The target is a DUF2442 domain-containing protein from Pseudomonadota, possibly shown here as a single domain: MKLRQFEQQQNYIFGLTFANGEFIETDLTPLIKDHVNATELASARIDQDWGCLEFKDGAVDIEPDTLYKWAKSHISPPH

The starting binder is a nanobody, with residues numbered sequentially along the chain: QVKLEESGGGLVQAGGSLRLSCAASGRTSILKKMGWFRQTPGKERELVAAIWWLTGSTHYADSVKGRFTISRDNAKSTVYLQMNSLKPEDTAVYYCAARNRETGKDYWGPGTQVTVSS

Modelled complex:
Amino acid sequence: MKLRQFEQQQNYIFGLTFANGEFIETDLTPLIKDHVNATELASARIDQDWGCLEFKDGAVDIEPDTLYKWAKSHISPPH
Amino acid sequence: QVKLEESGGGLVQAGGSLRLSCAASGRTSILKKMGWFRQTPGKERELVAAIWWLTGSTHYADSVKGRFTISRDNAKSTVYLQMNSLKPEDTAVYYCAARNRETGKDYWGPGTQVTVSS
Repeated sequence: MKLRQFEQQQNYIFGLTFANGEFIETDLTPLIKDHVNATELASARIDQDWGCLEFKDGAVDIEPDTLYKWAKSHISPPH
Repeated sequence: QVKLEESGGGLVQAGGSLRLSCAASGRTSILKKMGWFRQTPGKERELVAAIWWLTGSTHYADSVKGRFTISRDNAKSTVYLQMNSLKPEDTAVYYCAARNRETGKDYWGPGTQVTVSS
């Protein structure tokens, strides 16, 4: 499942819109905190060729199906 | 620093099978992921299948799920695309691509033609 767009909500909490139209808010901390610090989160972008969410100019990326499965199983609830 | 070379393309009847190979040479220890893209004249290049080198995780375009399988041979630094149940709409030039984990730069092969006749 490809990622269509994203929005950084707060710190590691991202709102993700997938190619199937689903919008899911999830905490990416467990996936990326060891590789992407808080200031580096601003480097988030979608790779046009591979369709993955990436950081740090492509040095860190999240496999698209992994991102989708994570988002579906880790929907960020209201506090 | 990395050279990619595709093989296995050709002409096949609808319903048939082909297996593509992509051999990587050079500094292959830096590869993060490898994949297959395809392009028809007048259309944008599309990702067909990808495999992440260290984890073995795979991704497929919806149009090929259940029909195509990507695999790898780490010892040979080679990825394969097994294409089954081929359709005329699978006709394209297939490109191998690989991502450098250190720079984020992509390497591309020259491409191999796959033609599926009805």

Structures and outcomes alike are computed predictions, and none has been checked by experiment.

Mutant 1: W52R

The W52R mutant is predicted to bind the target more tightly than the parent, here the starting design, and it becomes the new parent. Position 52 lies in CDR2. W52 hydrogen-bonds to target D61 and stacks against target E63 and P64. R52 instead forms salt bridges with D61 and E63 while still lying against E63. Elsewhere, binder K32 gains a hydrogen bond to the backbone of target G58, and K33 and K65 gain salt bridges with target E63 and D65. A positive side chain facing two acids is a plausible reason for the gain.

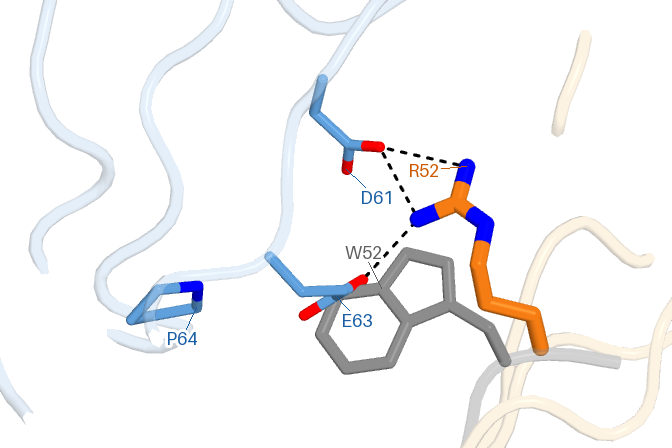
Close-up of W52R with target residues D61, E63 and P64; the old side chain is gray, the new one orange and the target's residues blue. The close-ups each come from a single predicted structure, whose polar contacts are dashed; the discussion ignores those that don't recur across predictions.

Mutant 2: A97M

Once A97M is made, the binder is expected to grip the target much more loosely than the parent does, so the substitution is dropped. A97 is a small CDR3 residue resting against target W50. For M97 the model settles on no reliable arrangement, so there are no new contacts to compare. Methionine is also nonpolar but considerably larger, and the likeliest inference is that the space beside W50 suits a small side chain better.

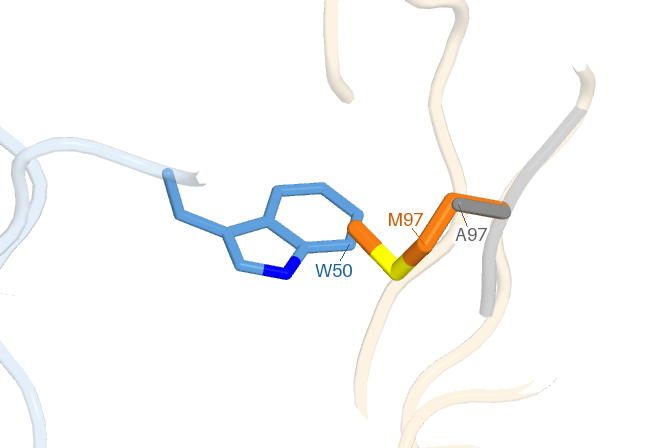
Close-up of A97M, with the variant laid onto the earlier design's pose, beside target residue W50.

Mutant 3: D106E

Following D106E, the complex with the target is predicted to be less stable, and the parent stands. D106, in CDR3, hydrogen-bonds to target W50 and packs against it, although its negative charge sits close to that of target D49. Glutamate keeps the charge and adds length. The model gives no dependable pose for E106, so the fate of the W50 contacts is unknown; the longer side chain may simply fit less well in the same place.

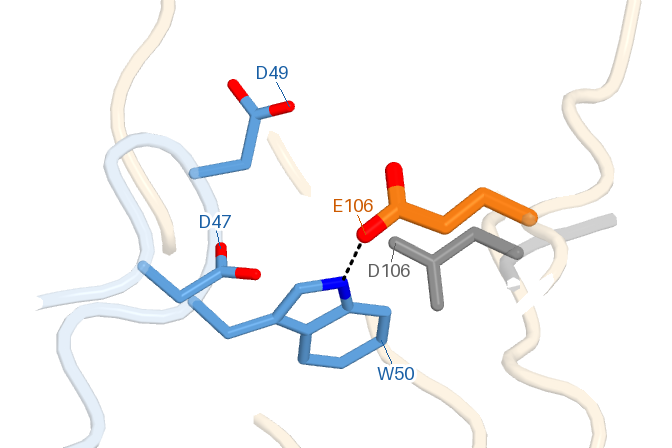
Close-up of D106E with target residues D47, D49 and W50.

Mutant 4: W53L

For W53L, the model expects binding to rise by a large margin, and the substitution is carried forward with W52R. Position 53 is in CDR2, next to R52, yet neither W53 nor L53 holds a steady contact with the target. Leucine is smaller than tryptophan and lacks its aromatic ring, but the contacts do not show why that should matter here. The size of the predicted gain therefore remains unexplained.

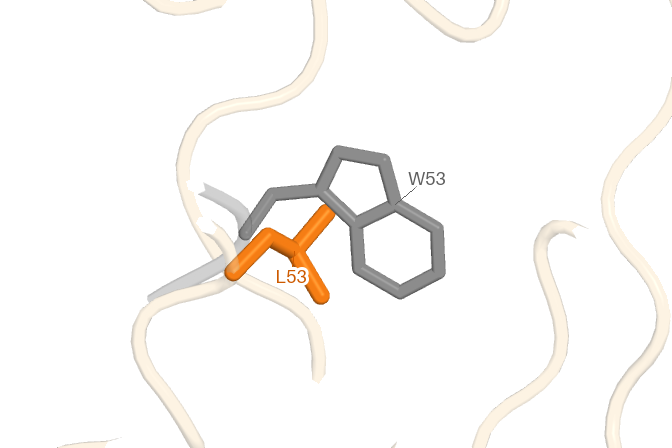
Close-up of W53L, where no target residue is close enough to be drawn.

Mutant 5: G104D

If G104D is made, binding to the target is likely to be poorer by the model's reckoning, and the parent is kept. G104, in CDR3, only grazes target D57, G58 and A59. D104 gains a salt bridge with target R45 and a hydrogen bond between its own backbone and that of D57. In the same model, binder K32 loses its hydrogen bond to the backbone of A59, and binder R99 loses its salt bridge with target D61. The new contacts apparently do not repay those losses, and a negative charge near D57 may also be unwelcome.

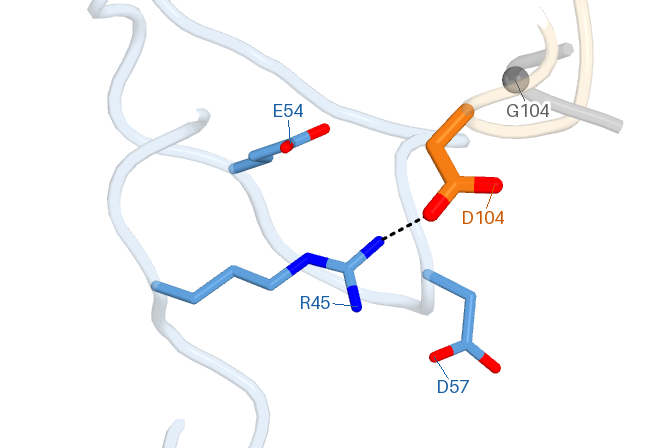
Close-up of G104D, with the old binder laid onto the new pose, showing target residues R45, E54 and D57.

Mutant 6: K33V

The K33V mutant is predicted to bind the target far less tightly than the parent, which remains in place. K33, in CDR1, packs against target W50 and forms salt bridges with target D61 and E63. Valine is shorter and uncharged, so it cannot make either salt bridge. The model finds no trustworthy pose for V33, but the loss of a positive charge facing two acids is a reasonable explanation.

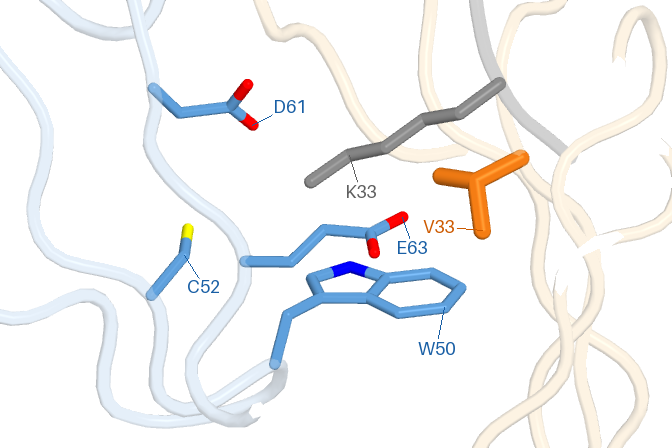
Close-up of K33V with target residues W50, C52, D61 and E63.

Mutant 7: T103Q

Once T103Q is made, the binder is predicted to hold the target more loosely than the parent does, and the substitution is not kept. T103, in CDR3, makes only slight contact with target D57 and A59; Q103 does little more with D57 and G58. Its neighbor G104 gains a backbone-to-backbone hydrogen bond with D57, while binder R99 loses its salt bridge with target D61. That lost salt bridge may account for the result, since the longer polar side chain makes no firm contact of its own.

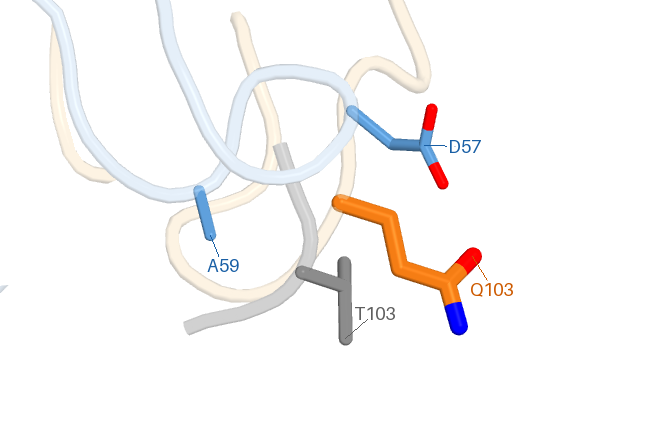
Close-up of T103Q with target residues D57 and A59.

Mutant 8: R99I

Following R99I, the complex with the target is predicted to be much less stable, and the parent is unchanged. R99, in CDR3, forms salt bridges with target D47, E54 and D61 and lies against target W50. Isoleucine is nonpolar and cannot pair with any of the three acids. No confident placement emerges for I99, so its contacts cannot be described, but removing the charge from such an acidic setting probably explains much of the drop.

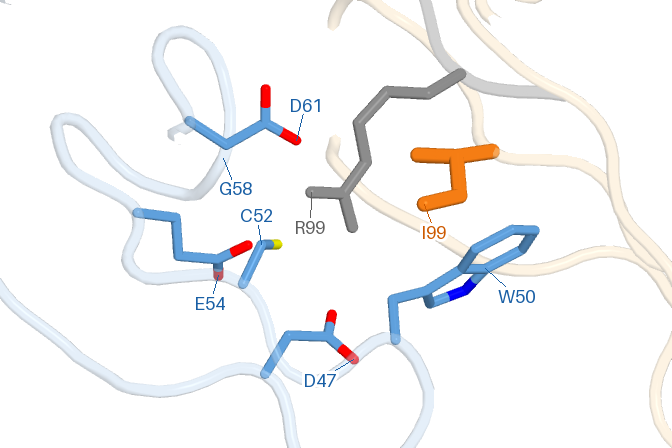
Close-up of R99I with target residues D47, W50, C52, E54, G58 and D61.

Mutant 9: G35S

For G35S, the model expects binding to fall sharply, and G35 is retained. This glycine, in CDR1, comes only just within reach of target W50. Serine adds a small polar side chain, a modest change on paper, yet the model no longer commits to a pose. The contacts do not explain so large an effect. One possibility is that there is little spare room at this position.

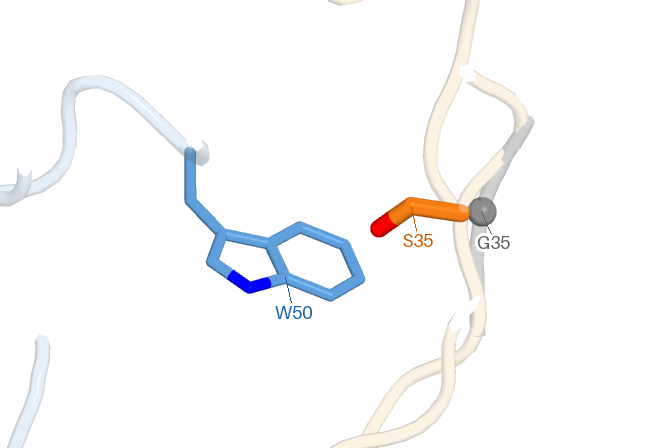
Close-up of G35S, with the variant laid onto the earlier design's pose, beside target residue W50.

Mutant 10: K32Y

If K32Y is made, binding to the target is likely to be much poorer, according to the model, and the parent stays as it was. K32, in CDR1, hydrogen-bonds to the backbone of target G58 and A59 and forms a salt bridge with target D61. Y32 hydrogen-bonds to D61 and packs against it, but the backbone contacts and the salt bridge are gone. Binder R99 also loses its salt bridge with D61. Tyrosine is neutral, so the likely cost is the loss of positive charge beside this acid.

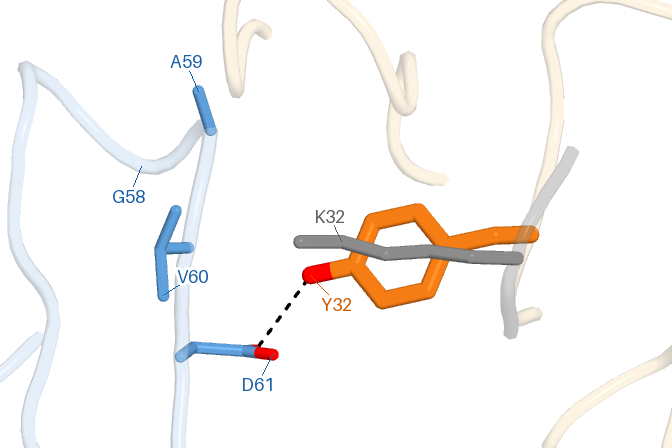
Close-up of K32Y with target residues G58, A59, V60 and D61.

Mutant 11: R52K

The R52K mutant is predicted to bind the target far less tightly than the parent, so arginine stays. In the parent, R52 forms salt bridges with target D61 and E63, hydrogen-bonds to the backbone of D61 and packs against E63. K52 keeps the D61 salt bridge and the packing but loses the other two interactions. Both side chains are positive, so charge alone does not seem to satisfy this position; arginine's larger charged group may be better able to serve both acids.

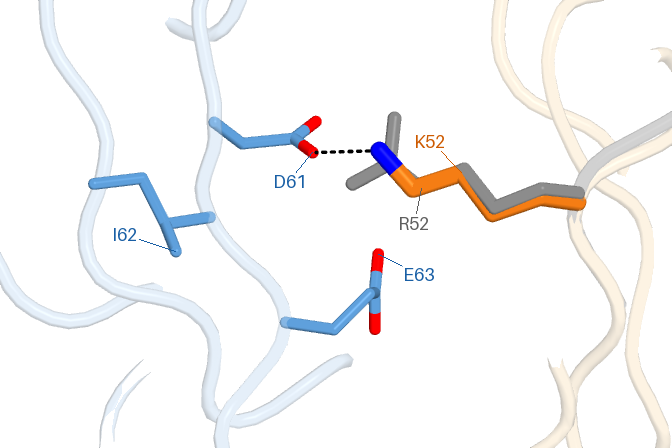
Close-up of R52K with target residues D61, I62 and E63.

Mutant 12: R52Y

Once R52Y is made, the binder is expected to grip the target much more loosely than the parent does, and it is set aside. Y52 hydrogen-bonds to target D61 and packs against D61 and E63, but it cannot replace the two salt bridges of R52. Binder K33 also loses its salt bridge with E63, and binder R99 loses its own with D61. A neutral aromatic side chain covers these acids without balancing their charge, which is the probable weakness.

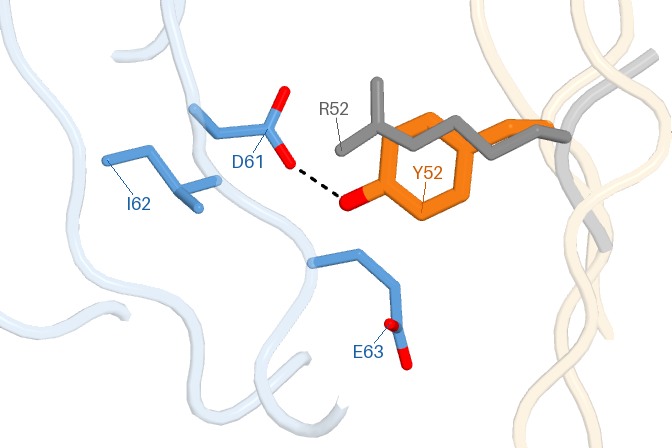
Close-up of R52Y with target residues D61, I62 and E63.

Mutant 13: K33R

Following K33R, the complex with the target is predicted to be less stable, and lysine is retained. R33 keeps the packing against target W50 and the salt bridges with target D61 and E63, and it adds packing against E63. By contacts alone, the mutant looks at least equal to the parent, so they do not explain the decline. Arginine is bulkier than lysine, and this position may be sensitive to that difference.

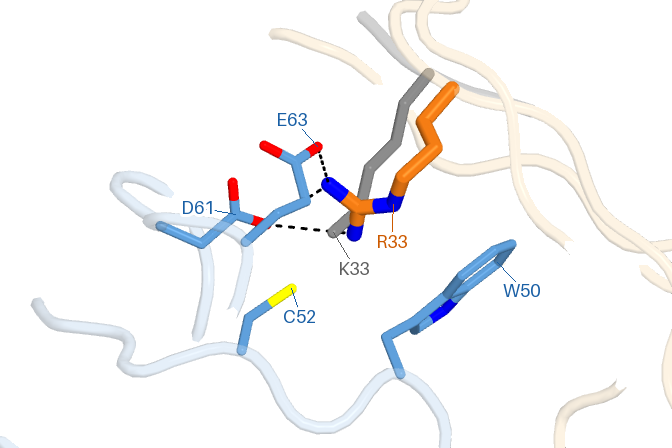
Close-up of K33R with target residues W50, C52, D61 and E63.

Mutant 14: G104N

For G104N, the model expects binding to fall, and the parent still stands. N104 hydrogen-bonds to the backbone of target D57 and G58 and packs against G58, a clear local gain over the light touch of glycine. Meanwhile, binder K32 loses its hydrogen bond to the backbone of target A59, R52 loses its own to the backbone of D61, and R99 loses its salt bridge with D61. The likely inference is that the local gain comes at the expense of better contacts nearby.

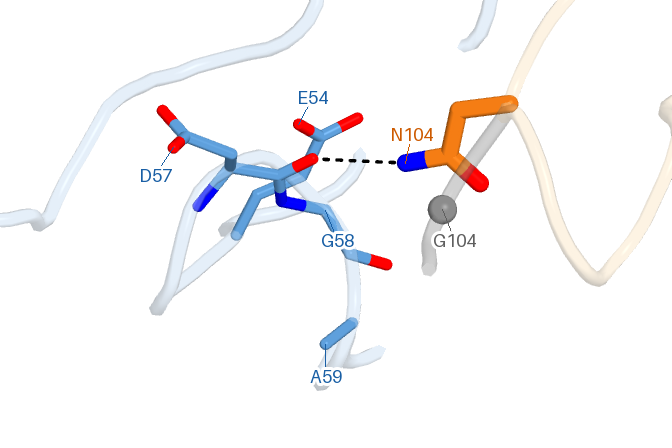
Close-up of G104N with target residues E54, D57, G58 and A59.

Mutant 15: A50R

If A50R is made, binding to the target is likely to be better, the model predicts, and the substitution joins W52R and W53L in the new parent. A50, in CDR2, packs against target W50. R50 keeps that packing, extends it to target E63 and adds a salt bridge with E63. In exchange, binder R52 loses its hydrogen bond to the backbone of target D61, and H59 no longer packs against target D65. The added positive charge beside E63 probably outweighs these losses.

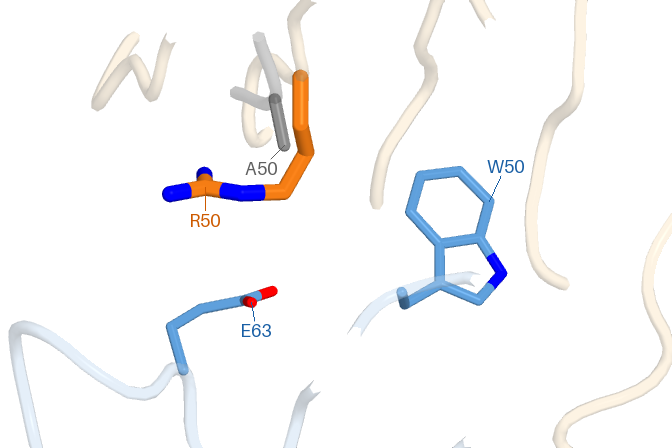
Close-up of A50R with target residues W50 and E63.

Mutant 16: R50Y

The R50Y mutant is predicted to bind the target far less tightly than the parent, and R50 remains. Y50 still packs against target W50 and E63, but a hydrogen bond to E63 replaces the salt bridge. Binder R99 gains packing against W50 but loses its salt bridge with target D61; K33 loses its salt bridge with E63, and R52 its packing there. As the surface here is acidic, the loss of positive charge is a likely cause.

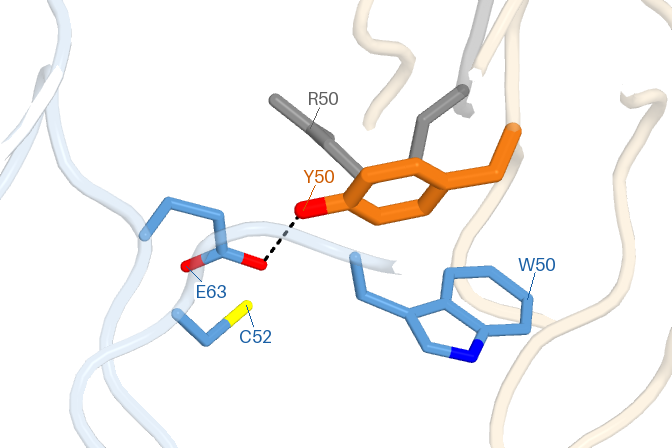
Close-up of R50Y with target residues W50, C52 and E63.

Mutant 17: A98T

Once A98T is made, the binder is predicted to hold the target much more loosely than the parent does, and alanine is kept. Position 98, in CDR3, sits at the edge of contact with target W50 in both versions. The only other recorded change is that binder K32 loses its hydrogen bond to the backbone of target G58. That seems too little to explain a large drop; the extra bulk of threonine may disturb the loop, but the contacts do not show it.

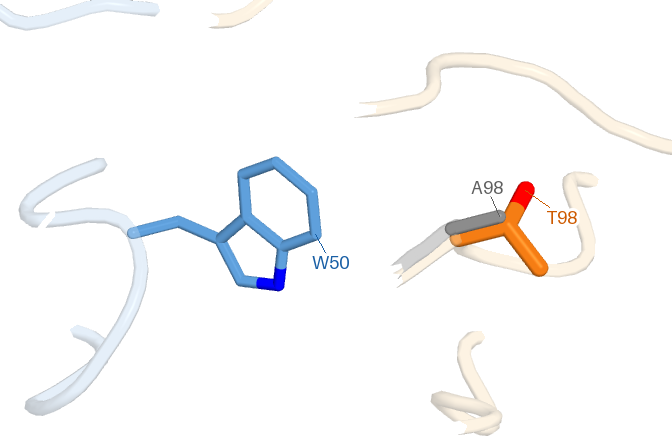
Close-up of A98T with target residue W50.

Mutant 18: R52W

Following R52W, the complex with the target is predicted to be much less stable, and the parent is unchanged. This substitution restores the starting residue at position 52, now alongside R50 and L53. W52 packs against target D61 and E63, but both salt bridges made by R52 disappear. As with tyrosine here, aromatic packing seems a poor substitute for positive charge.

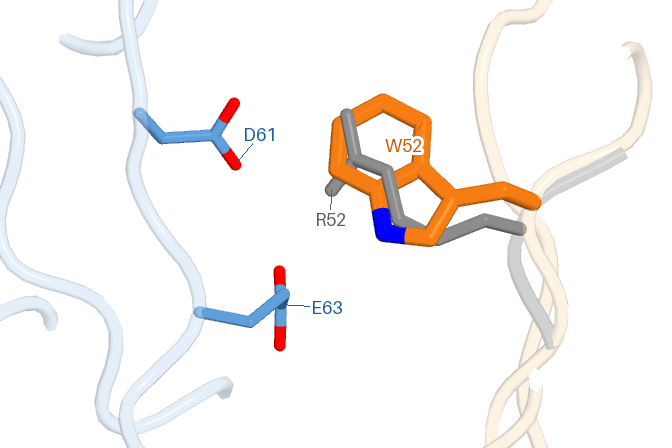
Close-up of R52W with target residues D61 and E63.

Mutant 19: G104V

For G104V, the model expects binding to fall steeply, and glycine is retained. G104 lightly touches target D57, G58 and A59. Valine brings a branched, nonpolar side chain, and the model offers no pose firm enough to interpret. Added bulk is a plausible problem, since larger residues at this position are consistently disfavored.

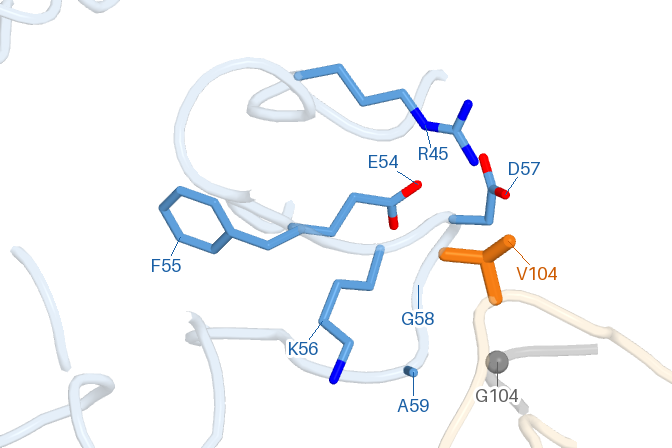
Close-up of G104V, with the variant laid onto the earlier design's pose, near target residues R45, E54, F55, K56, D57, G58 and A59.

The resulting binder

The best design overall is mutant 15, which carries W52R, W53L and A50R and is predicted to bind far better than the starting nanobody: QVKLEESGGGLVQAGGSLRLSCAASGRTSILKKMGWFRQTPGKERELVARIRLLTGSTHYADSVKGRFTISRDNAKSTVYLQMNSLKPEDTAVYYCAARNRETGKDYWGPGTQVTVSS

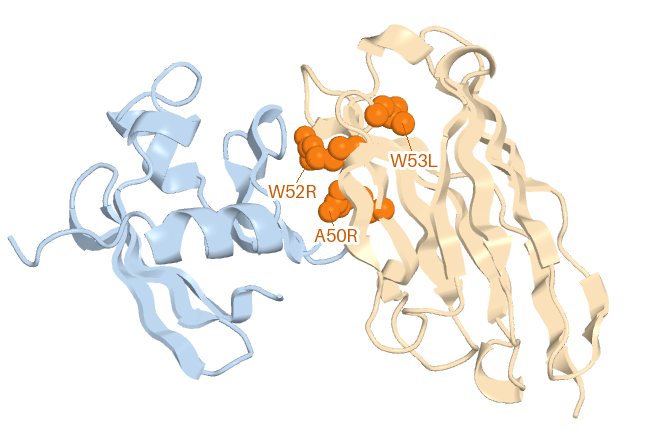
The whole final complex, with the target pale blue, the binder pale orange and the side chains that differ from the start shown as orange spheres.

What this target wants from a binder

The predictions favor positive charge set against an acidic surface, arranged around target W50. Binder R50, R52 and K33 address target E63; R52, K33, K32 and R99 address D61; and R99 also reaches D47 and E54. The type of positive residue matters: position 52 favors arginine over lysine, while position 33 favors lysine over arginine. Neutral replacements at positions 32, 33, 50, 52 and 99 are all predicted to be much worse, even where tyrosine or tryptophan keeps some contact.

Around W50, the predictions favor small residues at positions 35, 97 and 98. Glycine is preferred at 104, where aspartate, asparagine and valine all fall short, and threonine is preferred to glutamine at 103. At 106, aspartate is favored over glutamate, though no neutral residue is tested there. Leucine at 53 is strongly favored over tryptophan, for reasons the contacts do not reveal.

What to avoid, then, is giving up positive charge near D61 and E63, enlarging the small CDR3 positions, and judging a substitution only by the contacts it gains, because several mutants gain local contacts and are still predicted to bind less well.